Scientist: The target is salivary antigen-5-like isoform X1 from Onthophagus taurus, or possibly one domain of it, and the design is a 94-residue minibinder.

Target sequence: MNKACRNYLIFLTLSVLFPPNLSQTSNHIEILECGISKEDSEAIVNGHNEYRKLIAKGKVLGQPRGINLKKMQWDQHLADEADKIAKLATFAHKKVFDERWLYVGQNLHMHSSSKNSTGTNWERCLASWFVEHKQYNYGPIILRDKTGHYTQMVWANTEYVGCGFCFFKNDSKTSMPFHKLYVCNYGPAFSGNFIGQVPYETGSEGCEELC

Starting binder: MAELTEEERFALRLRRFRAGAAMNKEVVRRSVEELEREGEDPELLEILKRVYEAMERGDYDRAISLLEATPIDFDVTEDGQLIIIGSSSEEEEE

In silico complex, binder last:
């Protein structure tokens, strides 16, 4: 009797090949809508630059005028990485690798609601980050977790931004199951939130329309 | 970049943190001073005081372990600088 034939017949009893795929492992996450439109990318870049101009013109109460803030532009690689992160539908930072840069700064925002309402609101997202200026005491960054969105947005050496968005339902959230995750990545390397450094140089004049 | 085990990642951060020890000790000292002046977040303040005390003794293993237990999402650059990777914010609307 040939061993190959016997072994082949044993493997042809395919009932063993239906081990339980874990029918109880359910993803409580339902992806509803993801992505960044051209209008979104323009709103994001323009919104960041308008906030940076407010600092450059000395128009943010409680914050000194900045003199060296660079103008931001859209970076598609940073955006592609942000899109991957947003699609994880998980409110957690993920390290971004970029061959051009050693470190990528990252801002996250999650909007949770009881209502299934499609669409992005990048203006509201950016405003929620920028409002941290009310808590930030200008000076070298310290070890804390409260003002890092704002300081990243006004970090003088930051030139590039790329963002992603995902709208999803989390069935495990009984009162507010609808979530909008906003992700922004920032570059170049060594841009943003170095502890012990200031976000920008202060002064009376310079680069009011950005550098 | 190659995938690192958790143990390898910790060892790398520790080596970099130690390489910047004088600078990082000053950063921690300043952070303690500013949090004391603000009078907010006493739990973080207490942890950072322990981080500083560990660094004073040269116990950088404990210092970085204590930092990793905070809600701060940080990293250490190749030249030993501490960075905050980012922050997260939430908003609820009924």
């Amino acid at each position: 009797m040939n061993k190959a034939c016997r072994n082949y017949l044993i493997f042809l009893t395919l009932s063993v090949l239906f081990p339980p795929n874990l029918s109880q492992t359910s993803n409580h996450i339902e992806i509803l809508e993801c992505g960044i439109s051209k209008e979104d990318s323009e709103a994001i870049v323009n919104g960041h630059n308008e906030y940076r101009k407010l600092i450059a013109k000395g128009k943010v109460l409680g914050q000194p005028r900045g003199i060296n803030l660079k103008k931001m532009q859209w970076d598609q690689h940073l955006a592609d990485e942000a899109d991957k992160i947003a699609k994880l539908a998980t409110f957690a930072h993920k390290k971004v690798f970029d061959e051009r840069w050693l470190y990528v700064g990252q801002n996250l925002h999650m909007h949770s609601s009881s209502k299934n309402s499609t669409g992005t609101n990048w203006e509201r997202c950016l405003a929620s980050w920028f409002v941290e200026h009310k808590q930030y005491n200008y000076g070298p960054i310290i070890l804390r977790d409260k003002t890092g969105h704002y300081t990243q947005m006004v970090w003088a050496n930051t030139e590039y931004v790329g963002c992603g968005f995902c709208f999803f339902k989390n069935d495990s959230k009984t009162s507010m199951p609808f979530h909008k995750l906003y992700v922004c990545n920032y570059g170049p390397a060594f841009s943003g939130n170095f502890i012990g450094q200031v976000p920008y140089e202060t002064g009376s004049e310079g680069c009011e329309e950005l550098c | 970049m190659a995938e690192l085990t958790e143990e390898e990642r910790f060892a790398l951060r520790l080596r970099r943190f130690r390489a910047g020890a004088a600078m990082n000790k000053e950063v921690v000292r300043r952070s303690v001073e500013e949090l004391e002046r603000e009078g907010e977040d006493p739990e973080l303040l207490e942890i950072l005081k322990r981080v500083y005390e560990a660094m004073e003794r040269g116990d950088y293993d404990r210092a970085i372990s204590l930092l990793e237990a905070t809600p701060i999402d940080f990293d250490v650059t190749e030249d030993g600088q501490l960075i905050i990777i980012g922050s997260s914010s939430e908003e609820e609307e009924e």

Where is the site?

Colleague: It spans the target's Q106–S113 strand, the loops around F91, Y103, L143 and I195, and helical residues including R124 and H149. Every structure and binding outcome here is computed, and none is measured.

Scientist: In the first round, will the target be bound less tightly after the binder substitution E3D?

Colleague: No, about equally tightly, by prediction. E3 sits in a loop with no steady target contact, and the shorter aspartate only grazes the target's K94. The starting binder remains the working design.

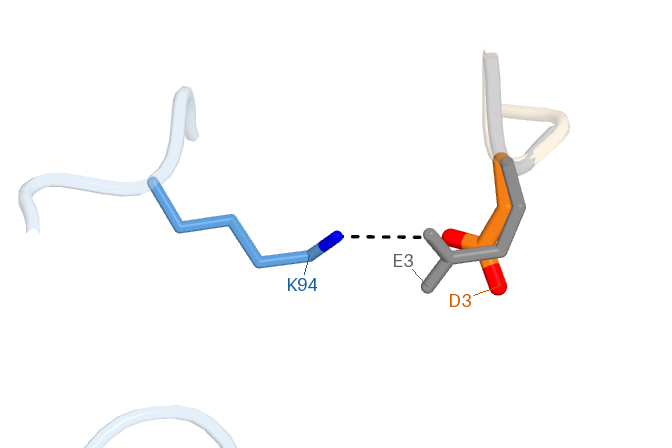
E3D near target K94, with the old side chain gray, the new one orange and target residues blue. Only one of the repeated predictions is pictured each time, with dashes for its possible hydrogen bonds; the discussion ignores those that don't recur across predictions.

Scientist: Is V27N+E90D a stronger or weaker binder than the working design?

Colleague: Stronger, as modelled. In the first helix, V27 lies against target L143 and I195. Asparagine gives up L143 but stays on I195 and hydrogen bonds to its backbone. In the third strand, aspartate keeps the contact with target F91 and adds M110. Either could help, and their effects can't be separated. Both enter the working design.

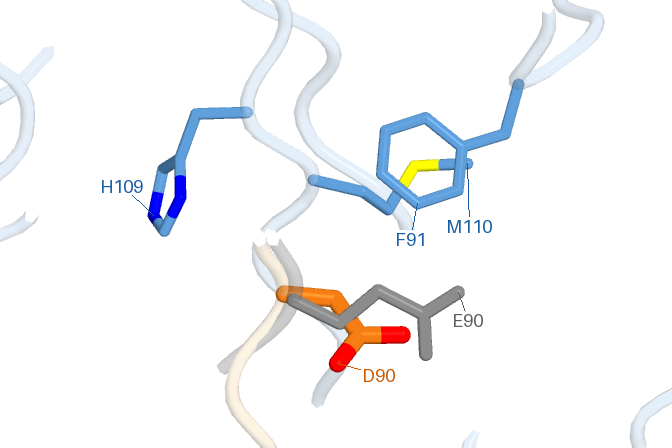
E90D with target F91, H109 and M110.

Scientist: Does E94R make the binder stick better?

Colleague: No, predicted binding stays roughly where it is. The last residue rests on target M176 as either glutamate or arginine, which suggests charge matters little there. We keep E94.

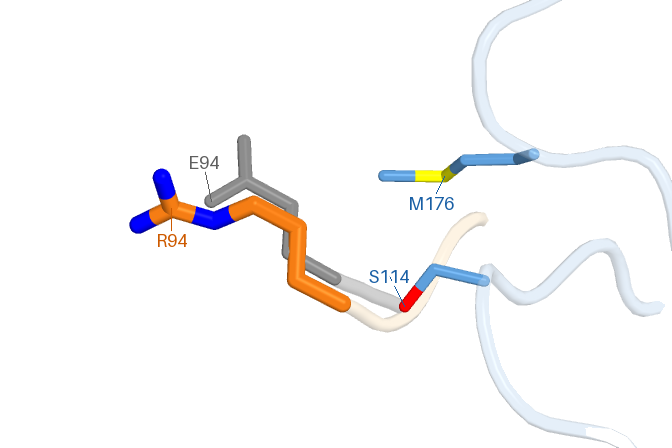
E94R with target S114 and M176.

Scientist: How does Q81M fare against the working design?

Colleague: About equally in the predictions. Q81, in the second strand, touches target F194 and hydrogen bonds to Q197. Methionine keeps only the ring contact, so the bond may be dispensable, or a greasier side chain may compensate. Q81 stays.

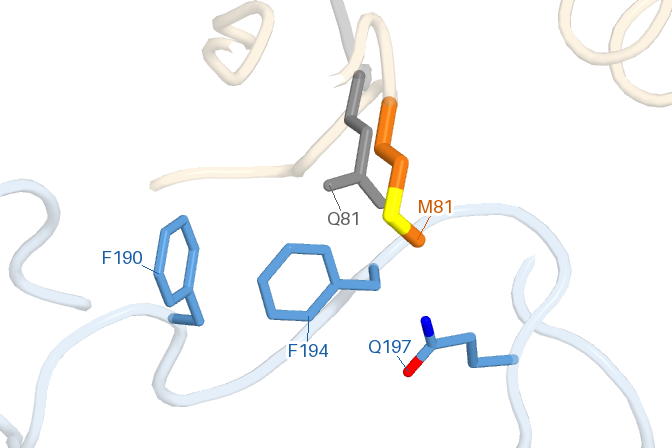
Q81M with target F190, F194 and Q197.

Scientist: How does binding shift, if at all, with G86P?

Colleague: Upward, by prediction. This loop position keeps its backbone hydrogen bond to target H93, and the proline ring adds contact with G148 and H149. The binder's I83 and I84 also gain contact with target N193 and L143, respectively, although S89 loses hydrogen bonds to L108 and W129. Proline plausibly fills space that glycine leaves empty while stiffening the loop. It joins the working design.

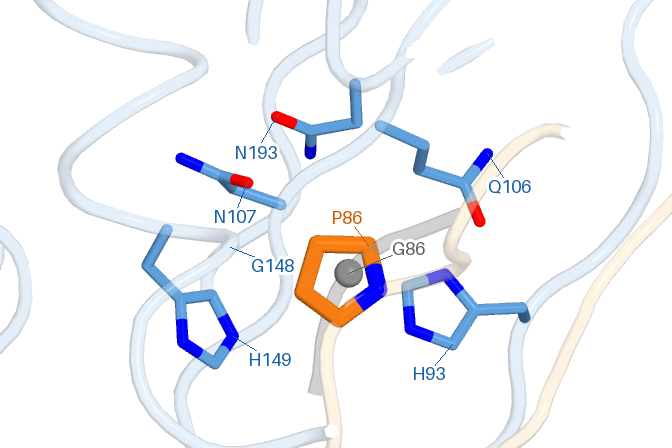
G86P with target H93, G148, H149 and their neighbours.

Scientist: Does S31N+Q81F make it a weaker binder?

Colleague: Yes, it is predicted to be weaker. In the first helix, asparagine keeps serine's contacts with target I142 and L143, including the hydrogen bond to the L143 backbone. Phenylalanine at 81 touches target F190 and F194 but loses the Q197 bond, and binder L67 leaves L143. Methionine loses that bond without penalty, so extra bulk seems a likelier cause, though at which position is unclear. Neither is kept.

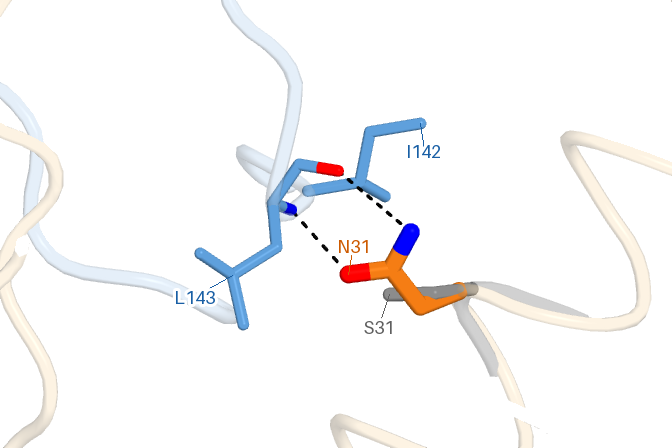
S31N with target I142 and L143.

Scientist: Will the target be held less tightly after I72V?

Colleague: No, the modelled grip is about the same. Valine in this loop still reaches target L143 and R144, so isoleucine's extra carbon appears unnecessary. The working design retains I72.

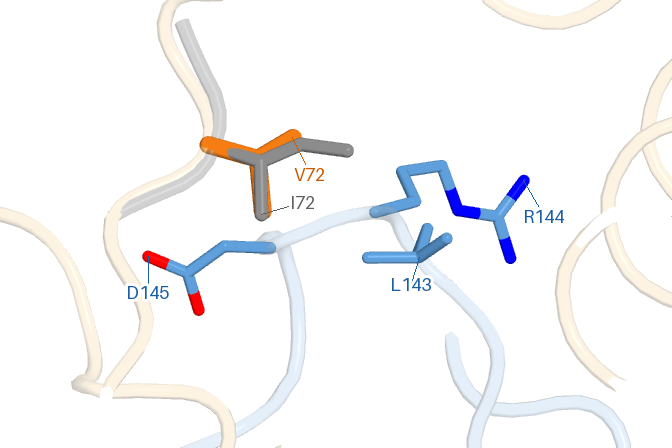
I72V with target L143, R144 and D145.

Scientist: Is E78A stronger or weaker?

Colleague: Neither, it is predicted to be on par. This loop glutamate only brushes target Y103, and alanine only brushes L102, so there seems little to lose. E78 stays.

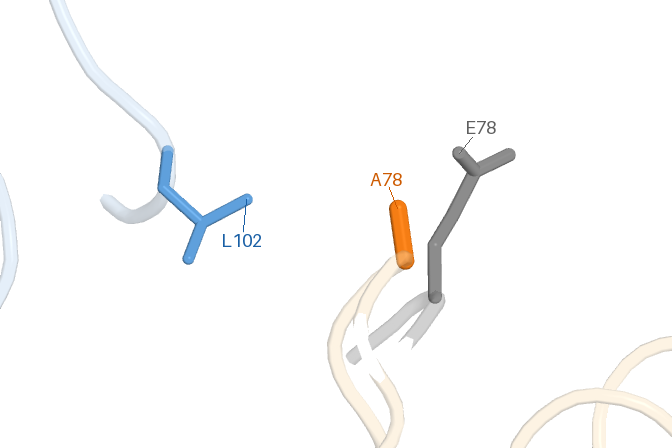
E78A beside target L102.

Scientist: Does S88P+E94R improve binding?

Colleague: No, expected binding hardly moves. Proline extends loop position 88 from target F91 to H93 and L108 as well, and binder S89 regains hydrogen bonds to L108 and W129. Arginine again rests on M176. The added contacts bring no evident benefit, and neither substitution is carried forward.

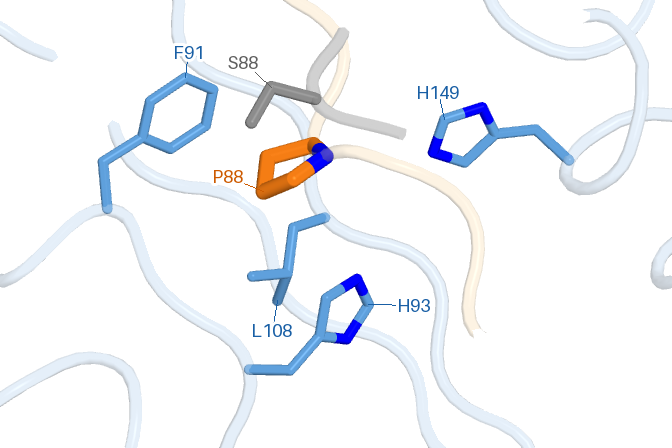
S88P with target F91, H93, L108 and H149.

Scientist: How does I83L compare with the working design?

Colleague: It fares about equally, as computed. In the second strand, isoleucine touches target Y103, N193 and F194, while leucine keeps only F194. That narrower footprint is apparently enough, but we stay with I83.

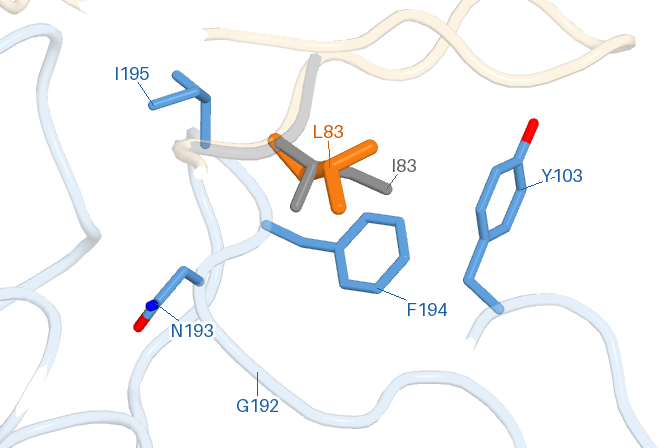
I83L with target Y103, N193, F194 and their neighbours.

Scientist: Does binding shift with R30A+D41R?

Colleague: Not in the predictions. Alanine in the first helix gives up arginine's contact with target P140 and just grazes I142. Loop position 41, previously without a steady contact, forms a salt bridge to target D145 but also approaches the like-charged R144. Meanwhile, binder E40 loses its bridge to K146, and N27 its bond to I195. Gains and losses may cancel on this mixed-charge loop of the target. The working design is unchanged.

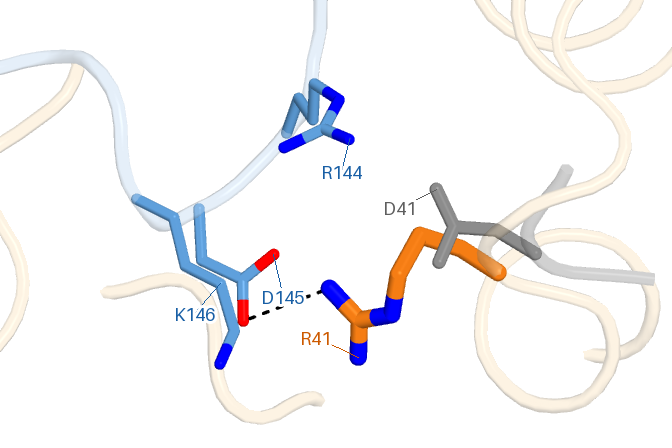
D41R with target R144, D145 and K146.

Scientist: Does E91Q+E94V weaken binding?

Colleague: No, predicted binding is essentially unchanged. In the third strand, glutamine loses the salt bridge to target R124 and the contact with H111, but keeps H109 and the backbone hydrogen bonds to M110 and S112. Valine at 94 still touches M176. Strand pairing may matter more than this charge, particularly with binder E93 also bridging to R124. Neither substitution is adopted.

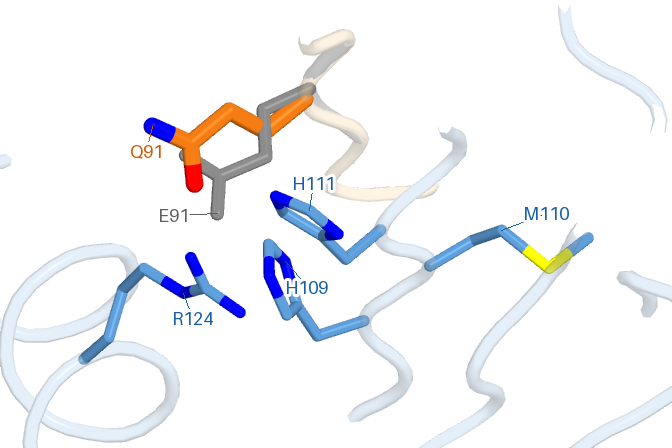
E91Q with target H109, M110, H111 and R124.

Scientist: Will the target be bound less tightly after L82Y?

Colleague: Yes, less tightly, according to the prediction. Like leucine, tyrosine in the second strand lies against target I195 and pairs with its backbone. Binder T77 leaves target Y103, but that also happens in neutral rounds, so the contacts don't explain the drop. The larger, more polar ring may fit poorly here. L82 stays.

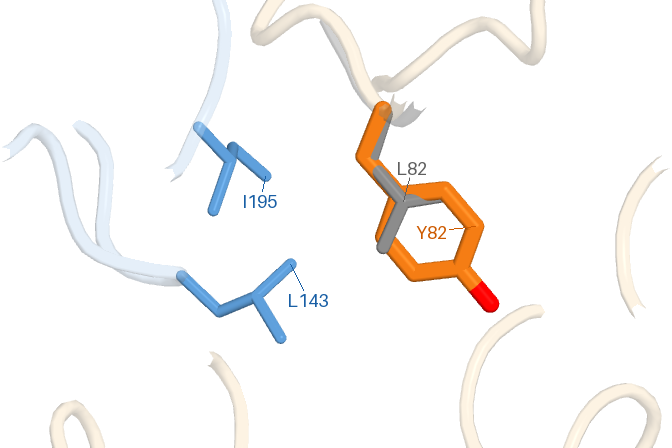
L82Y with target L143 and I195.

Scientist: Is I83N stronger or weaker than the working design?

Colleague: Neither, as modelled. Asparagine gives up target Y103, keeps F194 and hydrogen bonds to the N193 backbone, while binder N27 loses its bond to I195. Position 83 seems to accept polar as well as aliphatic side chains. We keep isoleucine.

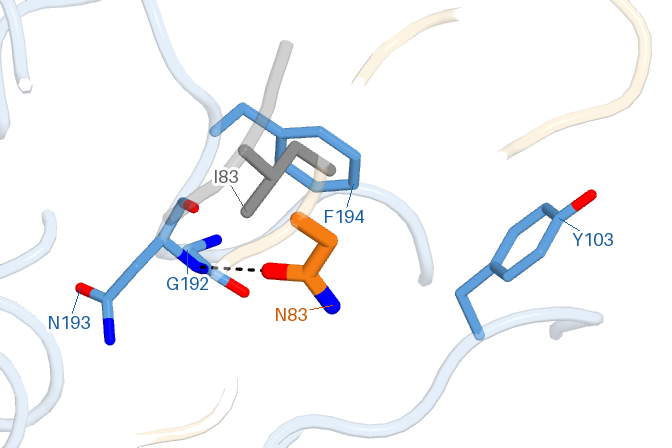
I83N with target Y103, G192, N193 and F194.

Scientist: Does S88P alone make it stick better?

Colleague: No, predicted binding stays about level. Proline again adds target H93 and L108 to the F91 contact. Binder S89 regains its bonds to L108 and W129 but loses a backbone hydrogen bond to H109. Even without E94R, the broader contact brings no clear gain, so S88 remains.

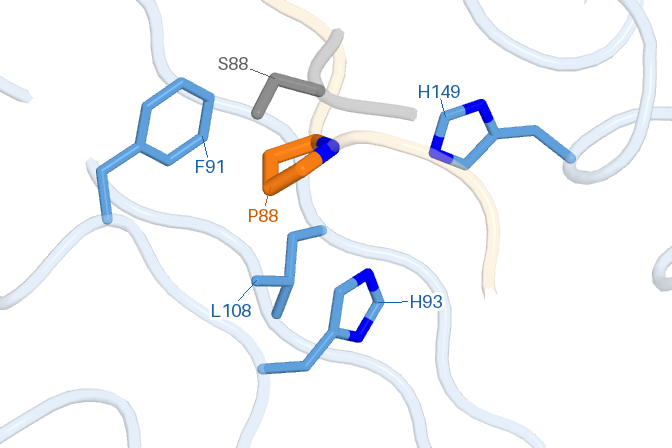
S88P with target F91, H93, L108 and H149.

Scientist: Which design is best overall?

Colleague: The one carrying V27N+G86P+E90D. Its predicted binding is far better than the starting binder's, and its interface is modelled with confidence.

Final binder: MAELTEEERFALRLRRFRAGAAMNKENVRRSVEELEREGEDPELLEILKRVYEAMERGDYDRAISLLEATPIDFDVTEDGQLIIIPSSSDEEEE

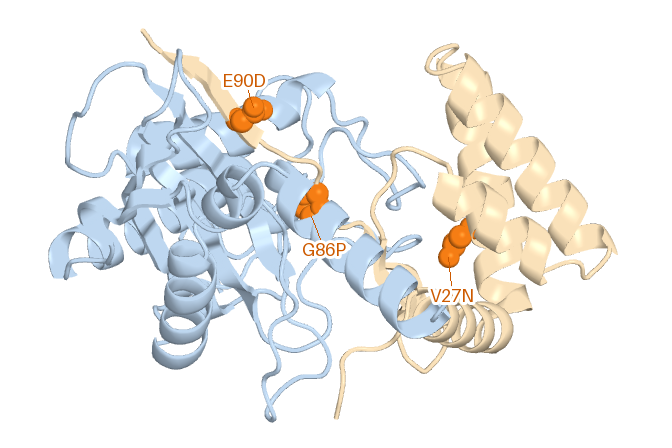
The final complex, with the target pale blue, the binder pale orange and the side chains that differ from the start as orange spheres.

Scientist: What does this target want from a binder?

Colleague: The predictions favor a design that pairs backbones in two places: binder 89, 91 and 93 with target M110 and S112, and binder 82 and 84 with I195 and N193. Aliphatic side chains at 35, 48, 67, 72 and 84 cover the target's I142 and L143, while S31 bonds to the L143 backbone. Binder E38, E40, D75 and E93 meet target R144, K146, K95 and R124, respectively, though these salt bridges aren't tested individually.

The clearest single preference is proline over glycine at binder 86, against target G148 and H149. Asparagine at 27, by the I195 backbone, and aspartate at 90, by F91 and M110, are favored as a pair. Positions 3, 72, 78, 83, 88 and 94 tolerate the alternatives tried. The predictions argue against tyrosine in place of leucine at 82 and against combining asparagine at 31 with phenylalanine at 81, which suggests caution with added bulk beside target L143, F194 and I195.